# A nanobody against a DUF4873 domain-containing protein

The target is a DUF4873 domain-containing protein from Pseudonocardia.

Target sequence: MTADDEGYRGPATLVVAGETIDVEVLLDARHEPFDGRLHWSGRVRACRRLGELLGTRGGPAEIRTPGHAAVGTLSEPDPWNRFRITGTGPPPFGLDGPPPPETD

Starting nanobody, numbered sequentially along the chain: QVQLVESGGGLVQAGGSLRLSCAASGYSIDDYNLGWFRQAPGKEREGVAAMVRVDGSLLYADSVKGRFTISRDKGKNTVYLQMDSLKPEDTATYYCAAVREDARYDSDIQWGQGTQVTVSS

A model of the two together, with the target as the first chain:
């Protein structure tokens, strides 16, 4: 039972800049007290293809997991080509269920 | 816990070479994205060289391409930065960095304490 049990770790498909790219993601979601809306964010695991497509820029992207999809924004990759992705509204994964592992 | 310890820094004449080492303890470096960063006084820390875990690819800042080489020795659990054709603008504190592929936050990056490289003209 951990503080981040509303997260998703697993495969996803990105649709960005006219391309469809299979990736692995680490996402979480939270209600923001300020606006009362659900916000989601996380990291895309290192992906050479995504770095080649976007360089150091980001852009809008659709992200899909089984049974879910959302639009978010990819932003500045780190030196290992791990992009950050964020969005507002229903996340691209389910918000239920059993606790995931302790924070690592 | 994972610890990273850099060595090999020092003072060198322009055109010279240095080899930095980063010994890791606690876990195998095979499980991490590995890299070298540097920070000169008054500047932001910048990535210099990276070894990407998922595909083994090597990435370099444009300013060091062809002069610097990142490598590792699995048996010694050590990451290296070979620095050739050094220039005064390479002067900086150099940091070894490691981050697990499943890390979510920038605060999860493991940093060494840094080693000073000074290149005189």
């Amino acid at each position: 039972m951990t503080a981040d049990d509303e997260g998703y770790r697993g495969p996803a498909t990105l649709v960005v800049a006219g391309e469809t790219i299979d990736v692995e993601v680490l996402l979480d979601a939270r209600h923001e007290p300020f606006d009362g809306r659900l916000h989601w964010s996380g990291r895309v695991r290192a992906c050479r293809r995504l770095g080649e497509l976007l360089g150091t820029r980001g852009g809008p992207a659709e992200i899909r997991t089984p049974g879910h999809a959302a639009v978010g924004t990819l932003s500045e990759p780190d030196p290992w080509n791990r992009f950050r992705i964020t969005g507002t509204g229903p996340p691209p994964f389910g918000l239920d269920g059993p606790p995931p592992p302790e924070t690592d | 816990q994972v610890q990273l310890v850099e060595s090999g820094g020092g003072l060198v004449q322009a055109g010279g070479s240095l080899r930095l080492s980063c010994a890791a303890s606690g876990y195998s470096i095979d499980d991490y994205n590995l890299g070298w960063f540097r920070q000169a006084p008054g500047k932001e820390r910048e990535g210099v060289a990276a070894m990407v875990r998922v595909d083994g690819s090597l990435l370099y800042a444009d300013s060091v391409k062809g002069r610097f080489t990142i490598s590792r020795d699995k048996g010694k659990n050590t990451v290296y930065l070979q620095m050739d054709s050094l220039k005064p603008e390479d002067t900086a504190t150099y940091y070894c960095a490691a981050v697990r592929e499943d890390a979510r936050y920038d605060s999860d990056i493991q940093w060494g304490q840094g080693t000073q490289v000074t290149v005189s003209s």

All structures and binding outcomes here are computational estimates, and none has been measured.

## The CDR2 and CDR3 loops

The first variant combines V54P and D55G in CDR2 with E101N in CDR3. The starting design has no reliable placement on the target, so the old residues have no contacts we can trust. In the predictions, the trio appears to compromise binding. The variant finds no settled position either, leaving no contacts to explain the loss, and the start remains the running best.

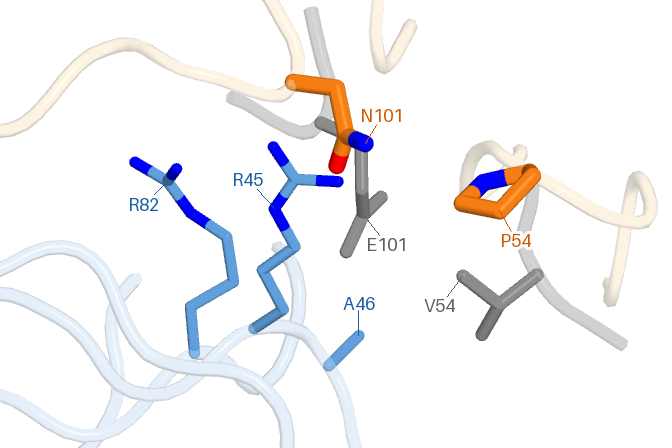
Binder changes E101N and V54P with target R45, A46 and R82, showing old side chains in gray, new ones in orange and target residues in blue. The close-ups each come from a single predicted structure, whose polar contacts are dashed; only those that persist from model to model count as bonds in the text.

V99L lengthens a hydrophobic side chain at the base of CDR3, again from the unplaced start. This variant's affinity is estimated to be higher than that of the running best. The nanobody now docks convincingly, with L99 against the target's W80, a loop residue. Leucine's extra reach probably lets it meet the indole ring and anchor the complex. V99L is carried forward.

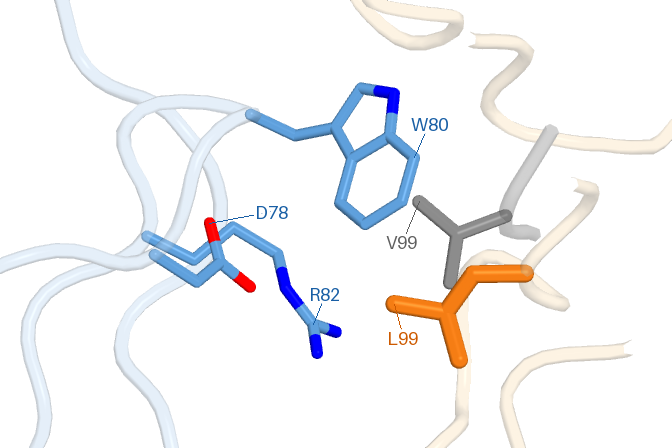
Binder change V99L with target D78, W80 and R82.

V54E puts an acid in CDR2, where the valine rests against the target's A46. With it introduced, predicted affinity holds steady. E54 lies along the target's R45 and forms a salt bridge with it, while the binder's E101 gains a salt bridge to target R9 and a backbone hydrogen bond to R45. Exposed ion pairs may only just repay the cost of shedding water. The change is not kept.

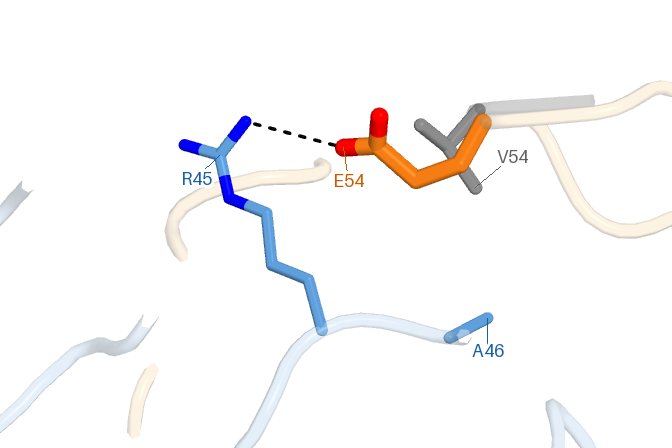
Binder change V54E with target R45 and A46.

A103W and D106H come together in CDR3. A103 makes a backbone hydrogen bond to the target's R82, and D106 a salt bridge to its R43. The pair is predicted to lower affinity, and the complex loses its defined arrangement. Tryptophan may be too bulky where the backbone runs so close to the target, but the lost salt bridge could also contribute. Both are dropped.

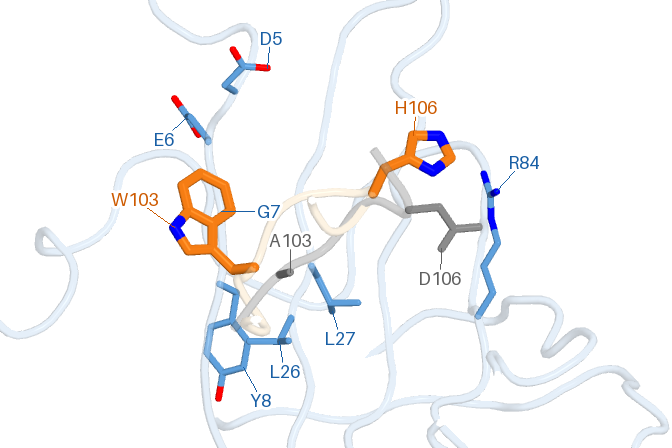
Binder changes A103W and D106H, laid onto the earlier design's pose, with target D5, E6, G7, Y8, L26, L27 and R84.

## Around the target's W80 loop

M51R in CDR2 is paired with R100S in CDR3. M51 only grazes the target's W80, and R100 only grazes its R82. By the model's estimate, the pair makes the nanobody bind no differently. R51 stays at the fringe of W80, and S100 has no lasting contact. Both side chains seem peripheral, and neither change is kept.

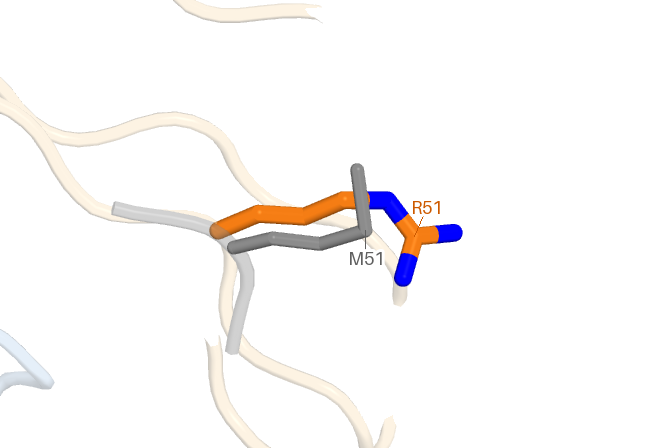
Binder change M51R, with no target residue near enough to be drawn.

G35W in CDR1 and V52F in CDR2 add aromatic rings near the target's W80, which G35 brushes and V52 packs against. They appear to compromise predicted binding severely, and no credible docking survives. The likely reason is that the rings fill space W80 itself needs, though either could be responsible. The running best stands.

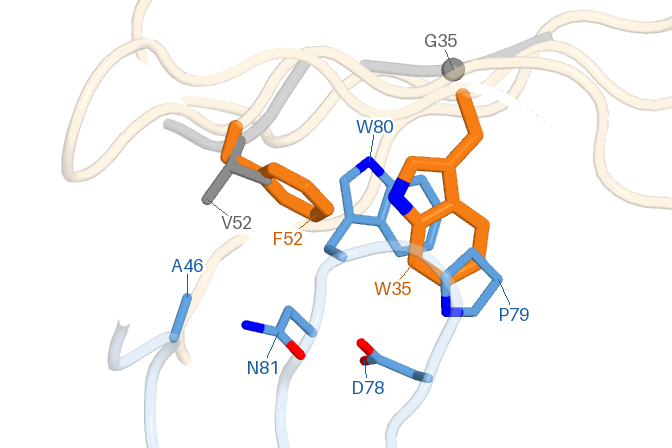
Binder changes G35W and V52F, laid onto the earlier design's pose, with target A46, D78, P79, W80 and N81.

N33Q in CDR1 and L59K in CDR2 replace residues that both sit against the target's W80. The variant's affinity is estimated to be lower than that of the running best. Q33 still meets W80, but K59 leaves it, hydrogen bonding to the target's P79 backbone and to N81, against which it also packs. Those polar contacts may be poor compensation for nonpolar cover on the indole, or the longer glutamine may fit less well. Neither is kept.

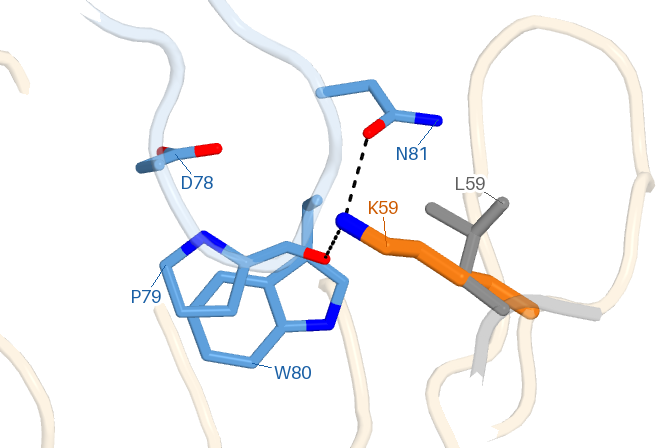
Binder change L59K with target D78, P79, W80 and N81.

## CDR3, CDR2 and the target's arginines

R100K and E101D each preserve a charge in CDR3. R100 skims the target's R82, while E101 packs along its R45 and forms a salt bridge there. With both introduced, modelled affinity is about unchanged. K100 makes no consistent contact, and D101 keeps the salt bridge without the packing. Charge may therefore matter more than length at 101. The running best stays as it is.

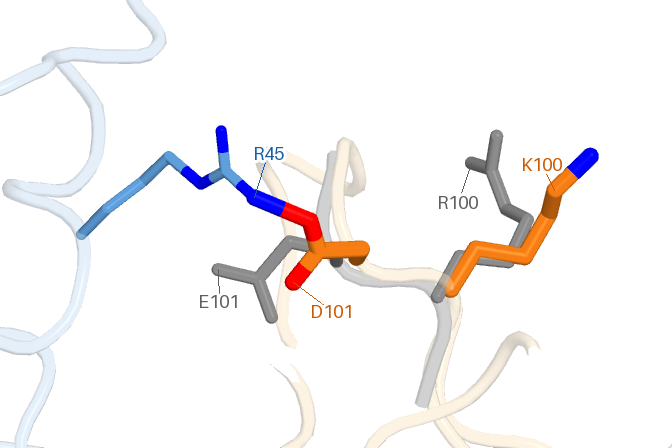
Binder changes E101D and R100K with target R45.

D102K reverses the charge of a CDR3 residue that lies against the target's R9, on a strand, and forms a salt bridge with it. The change is predicted to lower affinity, and the nanobody no longer docks with any certainty. Lysine presumably turns attraction into repulsion on this arginine-rich surface, and D102 is retained.

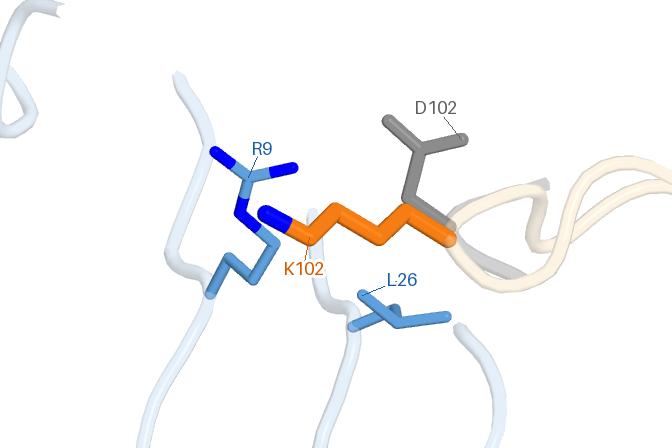
Binder change D102K, laid onto the earlier design's pose, with target R9 and L26.

D106L replaces the CDR3 aspartate that pairs with the target's R43. It makes the nanobody bind better, according to the prediction. The salt bridge is gone, and L106 packs against the target's D78. An aspartate here may have been uncomfortably near that acid, whereas leucine can cover the surface without bringing a charge. D106L joins V99L in the running best.

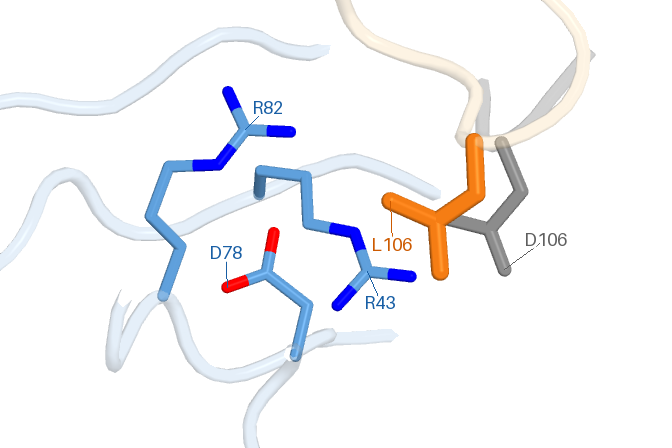
Binder change D106L with target R43, D78 and R82.

V54E is now tried on this background, where the valine makes only glancing contact with the target's R45 and A46. In the predictions it appears to be neutral. E54 packs against both and forms its salt bridge to R45. The binder's L59 gains packing on target N81, and its E101 gains a salt bridge to R9 and trades a backbone hydrogen bond to R82 for one to R45. The contacts seem to be rearranged without net benefit, and the change is set aside.

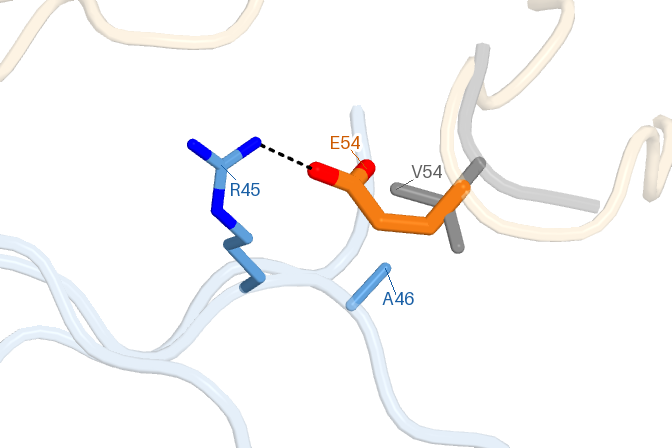
Binder change V54E with target R45 and A46.

The next variant couples V54E with R104A in CDR3. V54 is still at the edge of the target's R45 and A46, while R104 lies across its L26 and L27 and hydrogen bonds to the L27 backbone. Affinity is estimated to be higher than that of the running best. E54 again pairs with R45, and A104 keeps only the contact with L26. The binder's E101 makes the same hydrogen bond swap and stops packing on R45, its D102 trades packing on R9 for a backbone hydrogen bond, and its L59 again meets N81.

Since V54E alone is neutral on this background, the gain points to R104A, though it may need E54 alongside. Removing a long cation near the target's arginines plausibly lets CDR3 settle more comfortably. Both changes are carried forward.

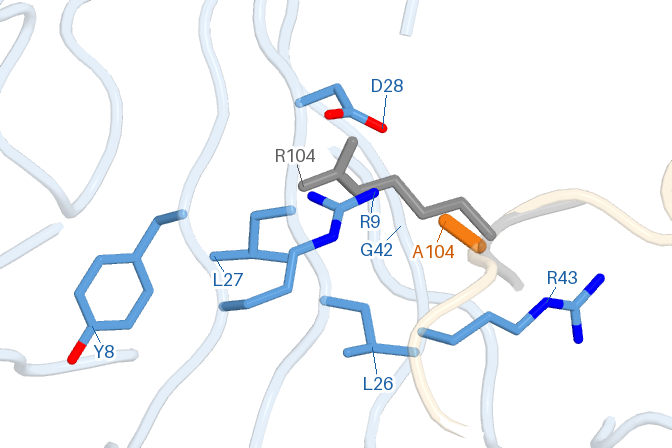
Binder change R104A with target Y8, R9, L26, L27, D28, G42 and R43.

L106K puts a positive charge where the leucine packs on the target's D78. With it introduced, computed affinity falls. K106 forms no salt bridge with D78 and holds no stable contact at all. The target's R43 and R82 are also nearby, so a site with both charges around it seems to suit leucine better than either aspartate or lysine. L106 stays.

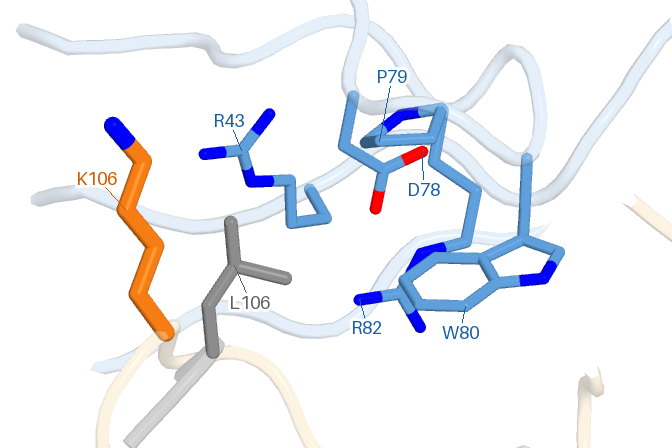
Binder change L106K with target R43, D78, P79, W80 and R82.

## CDR1 and the rim of the interface

N33F replaces the CDR1 asparagine that rests on the target's W80. It is predicted to lower affinity sharply. F33 still touches W80 and now reaches the target's R82, so the contacts alone do not explain the loss. Crowding is a reasonable guess, and would also fit the earlier variant carrying glutamine here. N33 is retained.

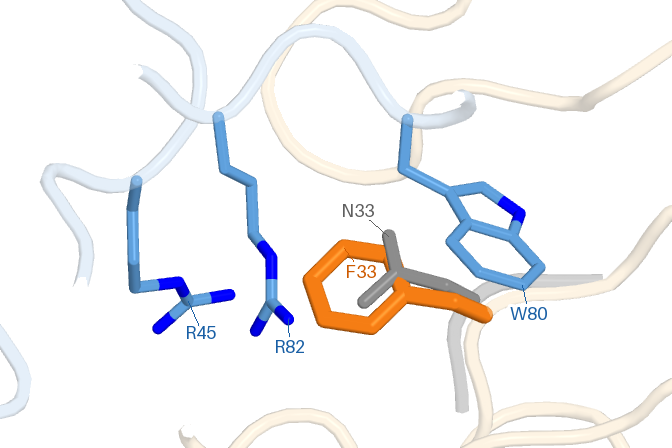
Binder change N33F with target R45, W80 and R82.

L34F, L59V and A103S alter all three CDRs. L34 makes a backbone hydrogen bond to the target's W80, L59 packs on W80 and N81, and A103 makes a backbone hydrogen bond to R82. Together they are expected to make the nanobody bind better. F34 and S103 preserve those hydrogen bonds, while V59 draws back to light contact with the target's P79 and N81. No new interaction accounts for the gain, and no single change can take the credit, though the loops may simply sit better. All three are carried forward.

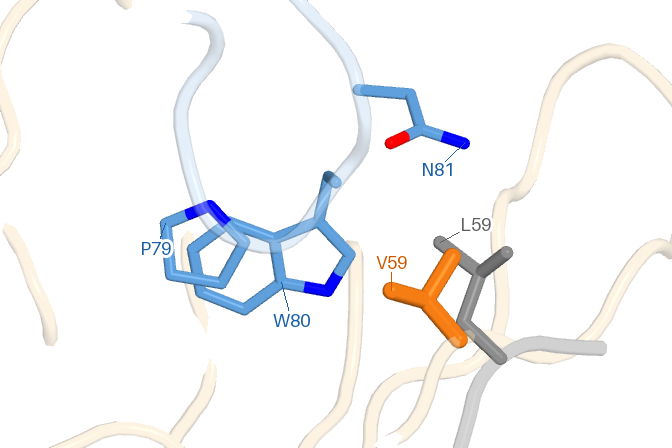
Binder change L59V with target P79, W80 and N81.

D55E in CDR2 comes with Y105F in CDR3. D55 forms a salt bridge with R48 on a target helix, and Y105 both packs on and hydrogen bonds to the target's D28. The pair appears to compromise binding in the model. E55 loses hold of the target, and F105 keeps the packing but lacks the hydroxyl for the hydrogen bond. The binder's V59 gains packing on N81, apparently too little to compensate. Either lost polar contact could explain the drop, and neither change is kept.

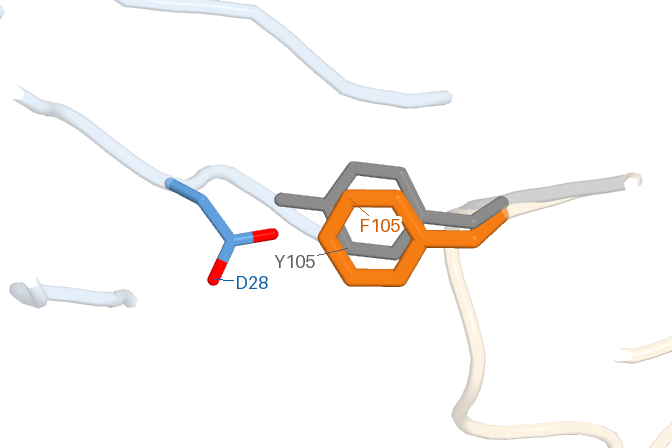
Binder change Y105F with target D28.

## The whole interface

The best design overall carries L34F, V54E, L59V, V99L, A103S, R104A and D106L. It is predicted to bind far better than the start, with a confidently modelled interface.

Final sequence: QVQLVESGGGLVQAGGSLRLSCAASGYSIDDYNFGWFRQAPGKEREGVAAMVREDGSLVYADSVKGRFTISRDKGKNTVYLQMDSLKPEDTATYYCAALREDSAYLSDIQWGQGTQVTVSS

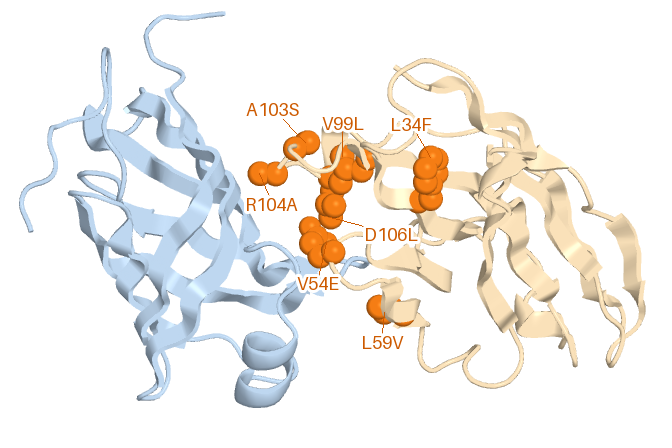
The whole final complex, with the target in pale blue, the binder in pale orange and the side chains that differ from the start as orange spheres.

Above all, the predictions favor a snug, mostly hydrophobic cradle for the target's W80. The binder's N33, F37, A50, V52, L99, L106 and I109 surround it, and the backbone of F34 hydrogen bonds to it. Leucine is the preferred residue of those tried at 99 and at 106, where it also covers target D78. Extra aromatic bulk is disfavored at 33, and at 35 and 52 together.

Around that core, the predictions favor acidic and small residues facing the target's arginines. The binder's E54 and E101 pair with R45, although E54 adds little alone, and D55 pairs with R48. D102 and S103 make backbone hydrogen bonds to R9 and R82. A small A104 fits against target L26, G42 and R43, and Y105 offers its hydroxyl to D28. The modelled results argue against positive charge at binder positions 102, 104 and 106, and against assuming that an added salt bridge or a larger contact will strengthen binding.